# Redesigning a small binder for an IclR family regulator

The binder covers a surface made mostly of loops on an IclR family transcriptional regulator from Synergistota. A proline, a phenylalanine and a leucine form a hydrophobic patch there, with charged side chains nearby. All structures and binding effects described here are computed, not measured.

Target sequence: MGSLDKAMSILKHLGDPPYEFNLSELASFVDIGKSGAFKILKTLQAHNFVIQDFLTKKYHLSPIMIRLGNVYGRLKGIEEIIRPVLSYISRTLGETTYITVWEGDRAFPAYKNVVRGGCYDAADFIGTSIPLNSGGSAMVLCAYQDGELMRKILSTAELEKRTPFTIMDRECLLEEYGKIRERGYAIEDETFSLGEITLAVPIFAQEGVVIASLGLSAPKHHLPEEKIPEWIHILKKGAEEISISFRFRH

Starting binder: PSEEELIKMYEEQIKKYEEEILELAEKYGLEEDIPIIREQMEGKARKKSPKDLAGIFKVHLERLKKEYG

Structure prediction before any mutation:
């Protein structure tokens, strides 16, 4: 991993809680010495992407990120509804929630509400998207793509086995996408991480047209099987609220 | 029971579940998956409370028995 890759990884990491890190933490995060990390951070500071707090010496993202984020059009106009919806669901159910978007042939987390001590996808946000064969929120997005397009995407995708239960057969995966589309939600049961479950639902721009997915990840023992329909209902209500806001603004 | 006694209880359960998971993985012909199972268990041990970790390993053990038992 070259120094440019490490710089991008540092930028992404600063977008995760606690949103500020000291030099040692950032150097350790990208597995380099402090002098190397300091050089990278000086470059990021010189371009106004990162600011170092004078008192704490911790690094955080600069306000330039607001300007860059404002040009992303997929979720434009519904940002103010997304955060309260995630917060409400996380407070109500006690688990981490997030919004995932589709770009190109990949699924990316766009928003999240992390609950202290809760579960979240174990996926490393640095340099990676959400796996299409094990991430429940990504699988919802795949379920609403054209089937032939998904077959092509999967034919060249590097599918990683993360647990004994990860779906590795591409035909089985396509069948699962079909089931997700038919029932309107995904239950990702230990295919991403041992002992964890993800529930995810689509967010529609209009019937059949998905703009994002709304997901929740939890330790499986926190979610009795009989409660799953209730939690899915809560997620669907949140997704509908976001959908209504999107349609009103567009 | 004290908080320290509860933590010790969970740590003992975790060790027992971990050993049984690995034994069953071998018994059920999942030897090729043992490295990824170990990596997952070790990663979670650094991030989860003893209570949550015990629950996670218990659920995984039950899943192995259900799928392969």
């Amino acid at each position: 991993m070259g120094s440019l890759d490490k710089a991008m990884s540092i930028l992404k990491h600063l977008g995760d809680p606690p949103y500020e890190f000291n030099l040692s933490e950032l150097a350790s995060f990208v597995d380099i010495g402090k002098s190397g990390a300091f050089k990278i951070l000086k470059t990021l500071q010189a371009h106004n992407f990162v600011i170092q707090d004078f008192l704490t010496k911790k690094y955080h993202l600069s306000p330039i990120m607001i300007r860059l984020g404002n040009v992303y059009g997929r979720l434009k106009g519904i940002e103010e509804i997304i955060r309260p919806v995630l917060s409400y669901i996380s407070r109500t159910l006690g688990e981490t929630t997030y919004i995932t978007v589709w770009e190109g042939d990949r699924a990316f987390p766009a928003y999240k509400n992390v609950v202290r001590g809760g579960c979240y996808d174990a996926a490393d946000f640095i340099g990676t998207s959400i796996p299409l064969n094990s991430g429940g929120s990504a699988m919802v997005l795949c379920a609403y793509q054209d089937g032939e397009l998904m077959r092509k995407i999967l034919s060249t995708a590097e599918l990683e086995k993360r647990t004994p239960f990860t779906i590795m057969d591409r035909e089985c995966l396509l069948e699962e996408y079909g089931k997700i589309r038919e029932r309107g939600y995904a239950i990702e049961d230990e295919t991403f991480s041992l002992g964890e479950i993800t529930l995810a639902v689509p967010i529609f721009a209009q019937e059949g047209v998905v703009i994002a997915s709304l997901g929740l990840s939890a330790p499986k023992h926190h979610l009795p099987e009989e409660k799953i329909p209730e939690w899915i209902h809560i997620l669907k209500k949140g997704a509908e609220e976001i959908s209504i806001s999107f349609r009103f603004r567009h | 029971p004290s908080e320290e006694e509860l933590i010790k209880m969970y740590e003992e359960q975790i060790k027992k579940y971990e050993e049984e998971i690995l034994e069953l993985a071998e018994k059920y012909g999942l030897e090729e998956d043992i490295p990824i199972i170990r990596e997952q268990m070790e990663g979670k041990a650094r991030k989860k409370s003893p209570k949550d970790l015990a629950g996670i390993f218990k659920v995984h053990l039950e899943r192995l028995k259900k799928e392969y038992g």

The binder has 69 residues and touches the target mainly through its second and third helices; every residue numbered above 100 is the target's. Each round mutates the reference, the best design so far.

## Round 1

Lysine 47, without a steady contact, goes to tyrosine, and tyrosine 68, grazing Pro164 and Phe165, to alanine. The pair is expected to hurt. The binder cannot be placed reliably, so contacts offer no explanation.

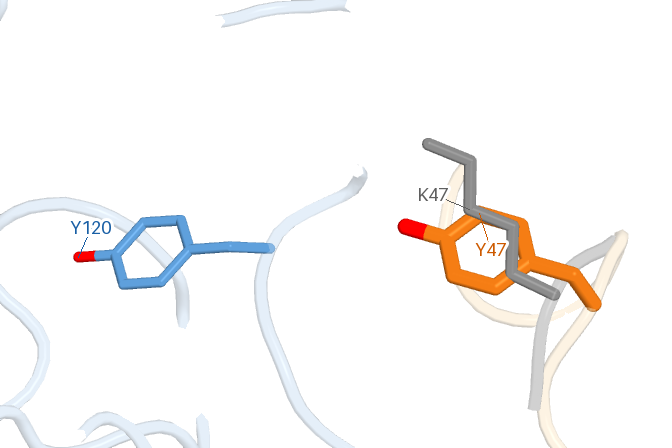
Lysine 47 (old side chain, gray) to tyrosine (new, orange), with the target's Tyr120 in blue. In every panel, a dashed line is a polar contact in that particular model; the discussion ignores those that don't recur across predictions.

## Round 2

Lysine 48, salt-bridged to Glu196, changes to serine, and isoleucine 56, brushing Leu194, Gly195 and His221, to methionine. This is expected to help greatly and becomes the reference. Ser48 has no steady partner, but Met56 rests on Gly195 and Pro219, and the binder's Asp52, Phe57 and Val59 gain contacts. Flexible methionine may seat the third helix better.

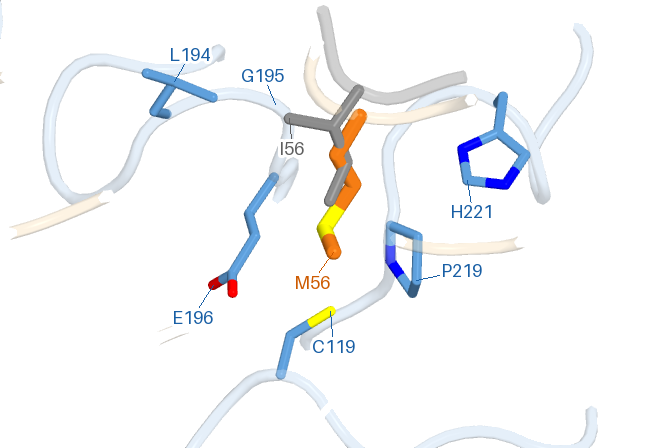
Isoleucine 56 to methionine, with Gly195, Pro219 and His221.

## Round 3

Isoleucine 37, against Pro164, goes to valine, and methionine 56, on Gly195 and Pro219, to phenylalanine. Together they are expected to hurt. Val37 adds Leu194, and Phe56 adds Tyr120, Glu196 and His221, but the binder's Asp52 stops packing against His221. The rigid ring may displace its neighbors.

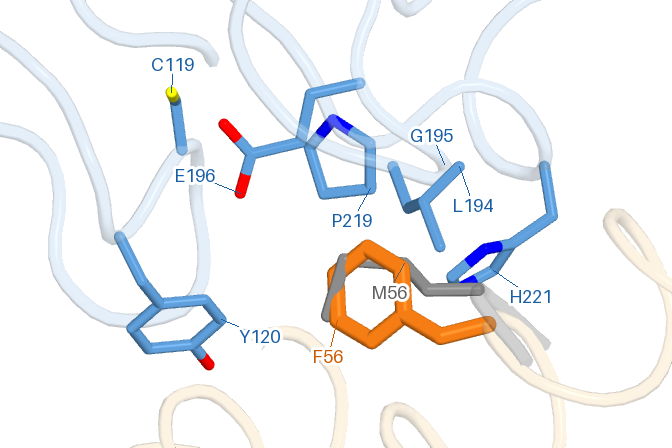
Methionine 56 to phenylalanine, with Tyr120, Pro219 and His221.

## Round 4

Isoleucine 36, against Lys161 and Arg162, changes to leucine, and glutamine 40 to tyrosine. Gln40 hydrogen-bonds to Ser193 and the backbones of Arg162, Phe192 and Leu194. The mutations are expected to hurt badly. No reliable binding arrangement emerges; tyrosine may be too bulky between these loops.

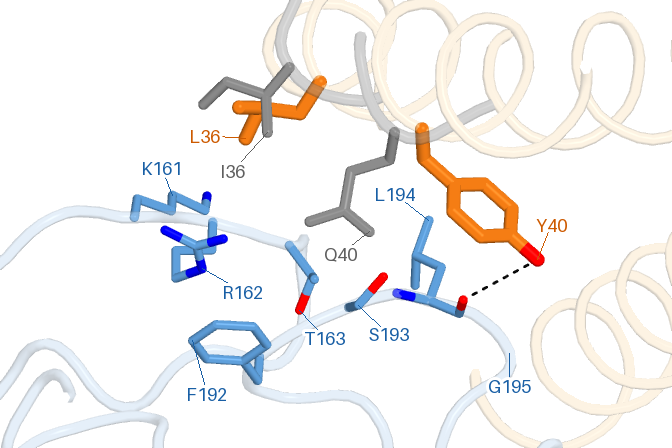
Glutamine 40 to tyrosine and isoleucine 36 to leucine, with Arg162 and Ser193.

## Round 5

From the same contacts, isoleucine 36 goes to aspartate and glutamine 40 to tyrosine. This too is expected to hurt badly, leaving the placement uncertain. Suspicion falls on the shared tyrosine.

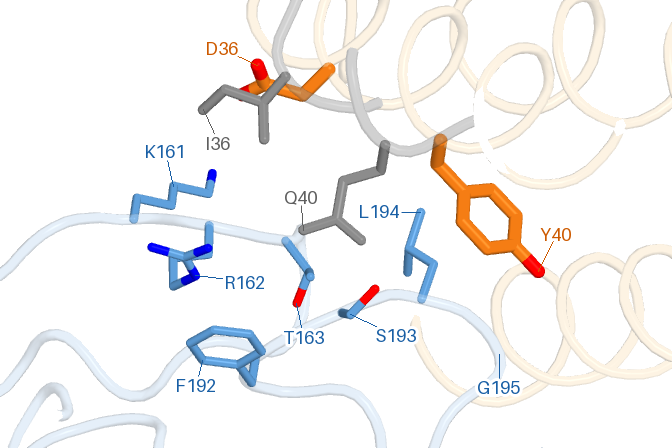
Glutamine 40 to tyrosine and isoleucine 36 to aspartate, with Lys161 and Ser193.

## Round 6

Aspartate 33, which touches Pro164 and salt-bridges Lys161, and glycine 55, grazing His221, both change to tyrosine. Little difference is expected, and the reference stays. Tyr33 lies along Arg162, Thr163 and Pro164, and Tyr55 meets His221, perhaps offsetting the lost salt bridge.

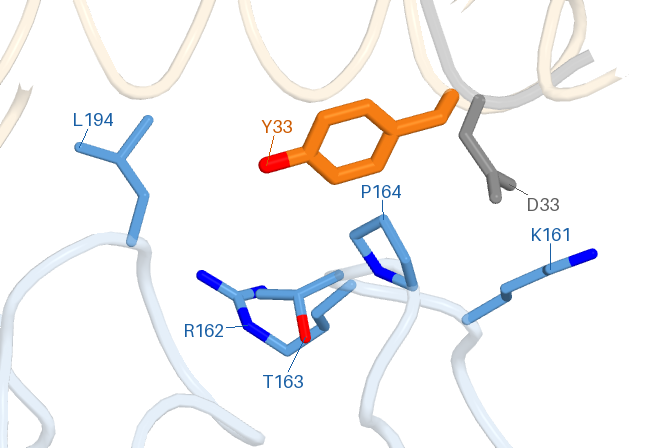
Aspartate 33 to tyrosine, with Lys161, Arg162 and Pro164.

## Round 7

Valine 59, on Gly195, Lys220 and His221, goes to threonine, and histidine 60 to phenylalanine. His60 touches Phe165 and Leu194 and hydrogen-bonds to Glu190. Expected to help, the pair is carried forward. Thr59 keeps Lys220 and His221, while Phe60 contacts Pro164, Phe165, Glu190 and Leu194. A nonpolar ring probably suits this largely hydrophobic patch.

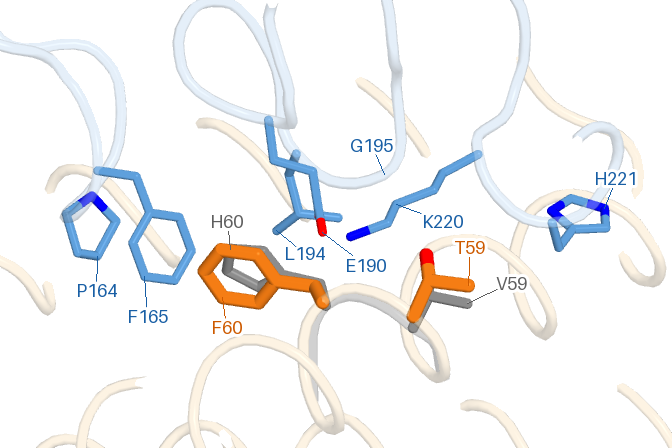
Histidine 60 to phenylalanine and valine 59 to threonine, with Phe165, Leu194 and His221.

## Round 8

Isoleucine 36, against Lys161 and Arg162, changes to methionine, and arginine 63, on Phe165 and salt-bridged to Asp189, to lysine. The combination is expected to help and becomes the reference. Met36 extends to Thr163 and Pro164, Lys63 keeps the bridge and adds Glu190, and the binder's Leu30 and Tyr68 engage Pro164. Fuller coverage of that proline's loop may explain the gain.

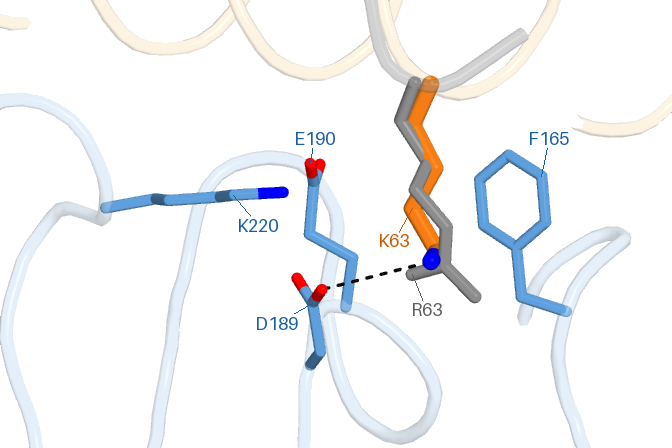
Arginine 63 to lysine, with Phe165, Asp189 and Glu190.

## Round 9

Methionine 36, spanning Lys161 to Pro164, goes to valine, and tyrosine 68, on Pro164 and Phe165, to isoleucine. These mutations are expected to hurt. Val36 reaches only Arg162 and Ile68 only Phe165, without tyrosine's hydrogen bond to the Pro164 backbone. Both seem too short.

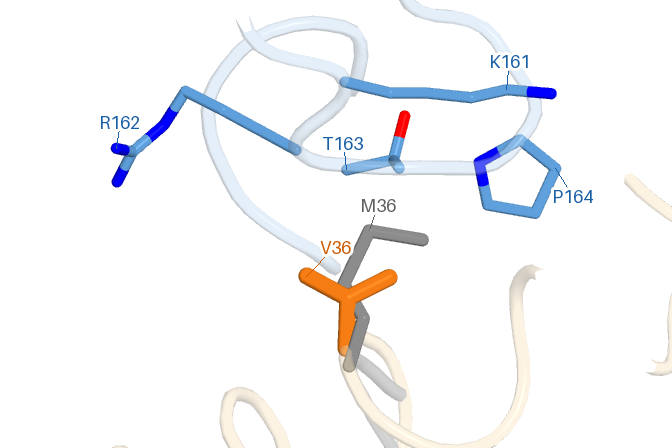
Methionine 36 to valine, with Lys161 through Pro164.

## Round 10

Glutamine 40, hydrogen-bonded to Arg162, Ser193 and Leu194, and phenylalanine 57, against Leu194, both change to isoleucine. This is expected to hurt severely. Ile40 keeps only packing with Leu194, and Ile57 has no steady contact; either loss could matter.

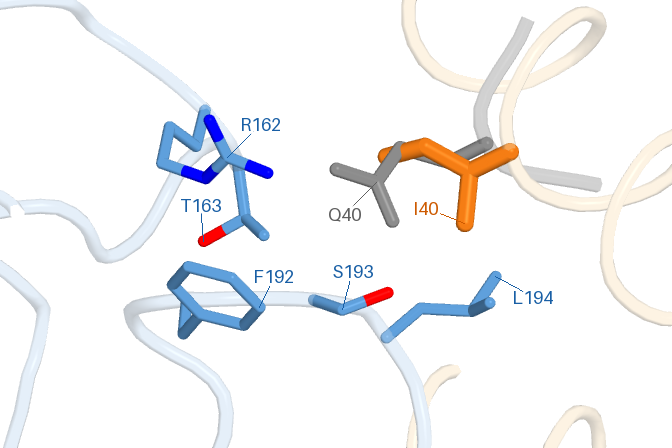
Glutamine 40 to isoleucine, with Arg162, Ser193 and Leu194.

## Round 11

Lysine 44, bonded to Ser193 and salt-bridged to Glu196, goes to serine, and lysine 63, on Phe165, Asp189 and Glu190, to arginine. The exchange is expected to hurt. Arg63 bridges both Asp189 and Glu190, but Ser44 merely brushes Leu194, probably too short for lysine's polar partners.

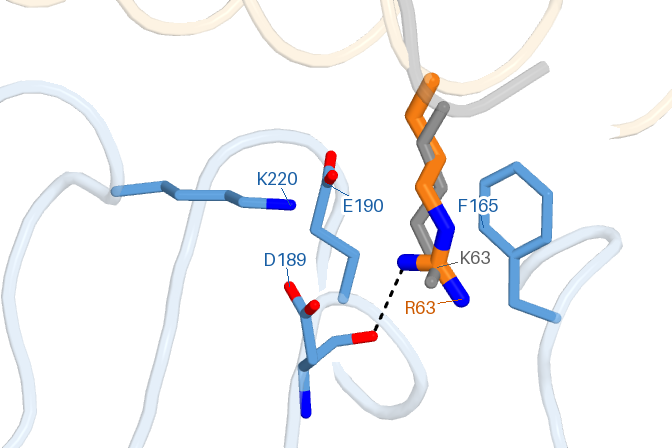
Lysine 63 to arginine, with Asp189 and Glu190.

## Round 12

From those same contacts, lysine 44 changes to glutamine and lysine 63 to arginine. The expected effect is about neutral, so the reference stands. Arg63 bridges Asp189, and Gln44 hydrogen-bonds to Glu196 and the Leu194 backbone. Beside round 11, this suggests that reach and hydrogen bonding matter more than charge at position 44.

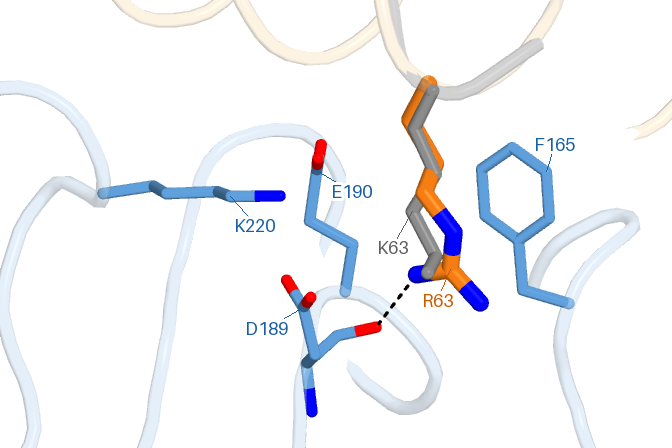
Lysine 63 to arginine, with Phe165 and Asp189.

## Round 13

Methionine 36, along Lys161 to Pro164, goes to tyrosine, and lysine 58, without a steady partner, to leucine. The pair is expected to hurt. Tyr36 only grazes Lys161 and Arg162, and Leu58 gains no contact. A stiff ring apparently cannot follow the loop as methionine does.

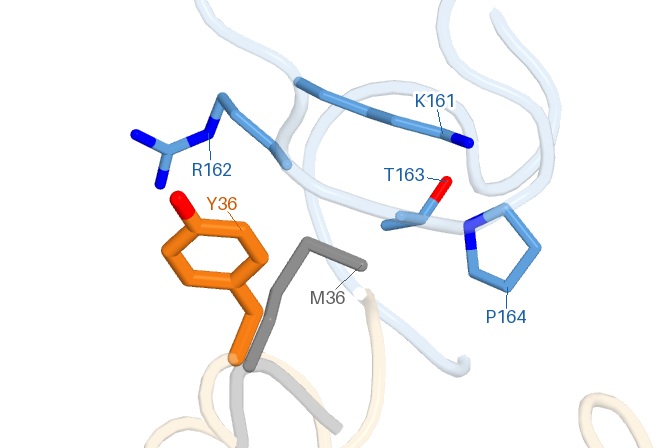
Methionine 36 to tyrosine, with Lys161 through Pro164.

## Round 14

Threonine 59, against Lys220 and His221, and glutamate 67, against Phe165, both change to leucine. This is expected to hurt. Both leucines keep those partners, leaving the cause unclear, though the binder's Phe60 and Lys63 lose packing with Glu190.

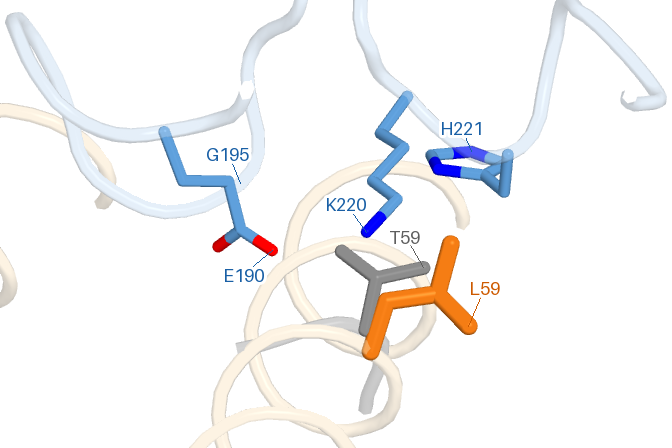
Threonine 59 to leucine, with Lys220 and His221.

## Round 15

Glycine 55, grazing His221, and phenylalanine 60, on the hydrophobic patch and Glu190, both go to tyrosine. They are expected to hurt greatly. Tyr55 meets His221, while Tyr60 keeps the patch but loses Glu190. Since Tyr55 appears tolerated in round 6, the added hydroxyl at 60 is the likelier cause.

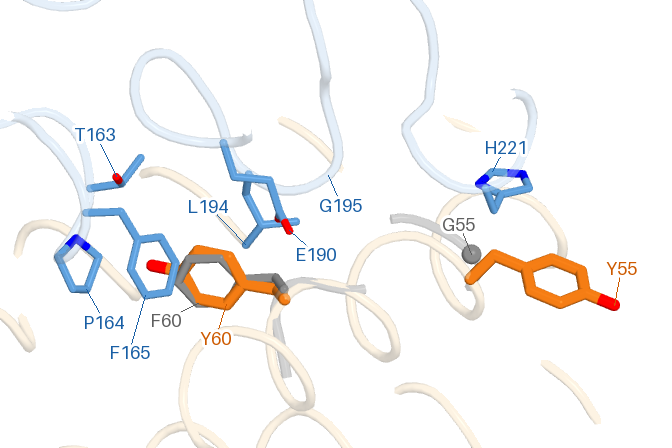
Phenylalanine 60 and glycine 55 to tyrosine, with Phe165, Glu190 and His221.

## Round 16

Threonine 59, on Lys220 and His221, changes to histidine, and lysine 63, bridged to Asp189, to arginine. Together they are expected to hurt badly, although those contacts persist. Arg63 appears tolerated in round 12, so histidine's bulk may be responsible.

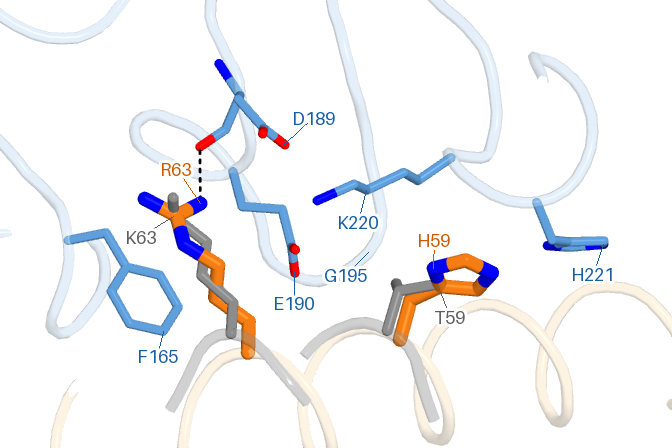
Lysine 63 to arginine and threonine 59 to histidine, with Asp189, Lys220 and His221.

## Round 17

Glutamine 40, bonded to Arg162, Ser193 and Leu194, goes to tyrosine, and tyrosine 68, on Pro164 and Phe165, to leucine. The result is expected to hurt severely. Tyr40 touches the same residues but hydrogen-bonds only to Arg162, and Leu68 loses steady contact. Crowding at 40 and lost reach at 68 may both contribute.

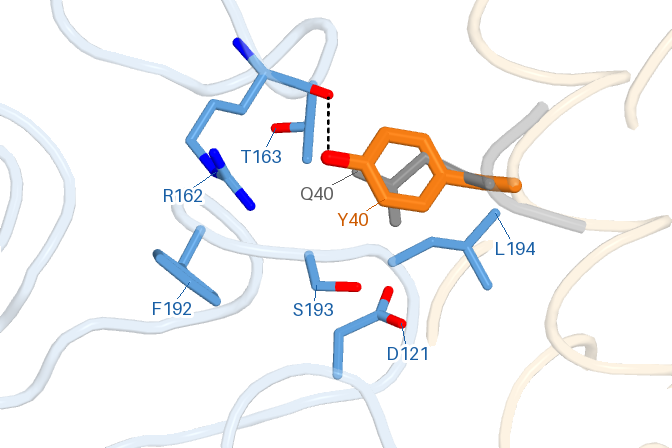
Glutamine 40 to tyrosine, with Arg162, Ser193 and Leu194.

## Round 18

Leucine 30, against Pro164, changes to methionine, and glutamine 40, with those same hydrogen bonds, to leucine. This is expected to make little difference, and the reference stays. Met30 keeps Pro164, while Leu40 touches Thr163 and Leu194. Well-fitted packing can apparently replace glutamine's hydrogen bonds.

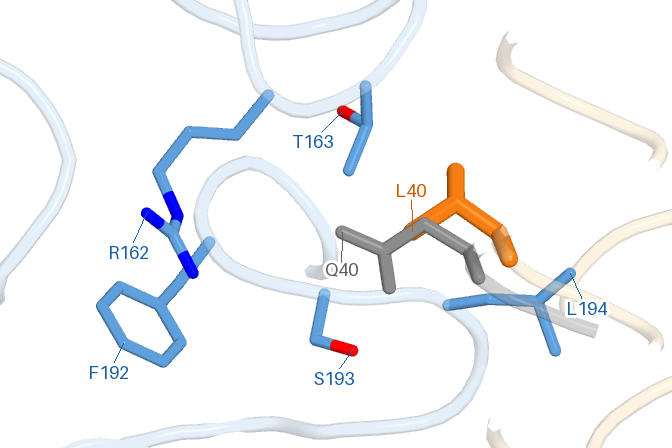
Glutamine 40 to leucine, with Thr163 and Leu194.

## What the target wants

The best design comes from round 8 and is predicted to bind far better than the start. It carries Met36, Ser48, Met56, Thr59, Phe60 and Lys63, which arrive in pairs, so individual credit is uncertain.

Final binder: PSEEELIKMYEEQIKKYEEEILELAEKYGLEEDIPMIREQMEGKARKSSPKDLAGMFKTFLEKLKKEYG

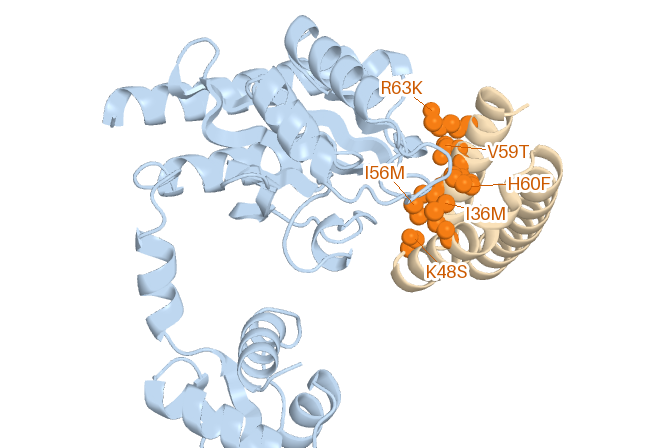
The final complex, with the target pale blue, the binder pale orange and mutated side chains as orange spheres.

The predictions favor flexible methionines at binder positions 36, along Lys161 to Pro164, and 56, against Gly195 and Pro219. They favor phenylalanine at 60 on the hydrophobic patch, supported by Phe57 and Tyr68. Position 40 suits glutamine or leucine, 44 a long polar side chain reaching Glu196, 59 a small one, and 63 a positive charge beside Asp189.

The predictions disfavor designs with rings at 36, 40 or 56, tyrosine at 60, larger residues at 59, or shortened side chains at 36, 44 and 68. Extra contacts alone do not ensure better predicted binding; each side chain must also fit the space available.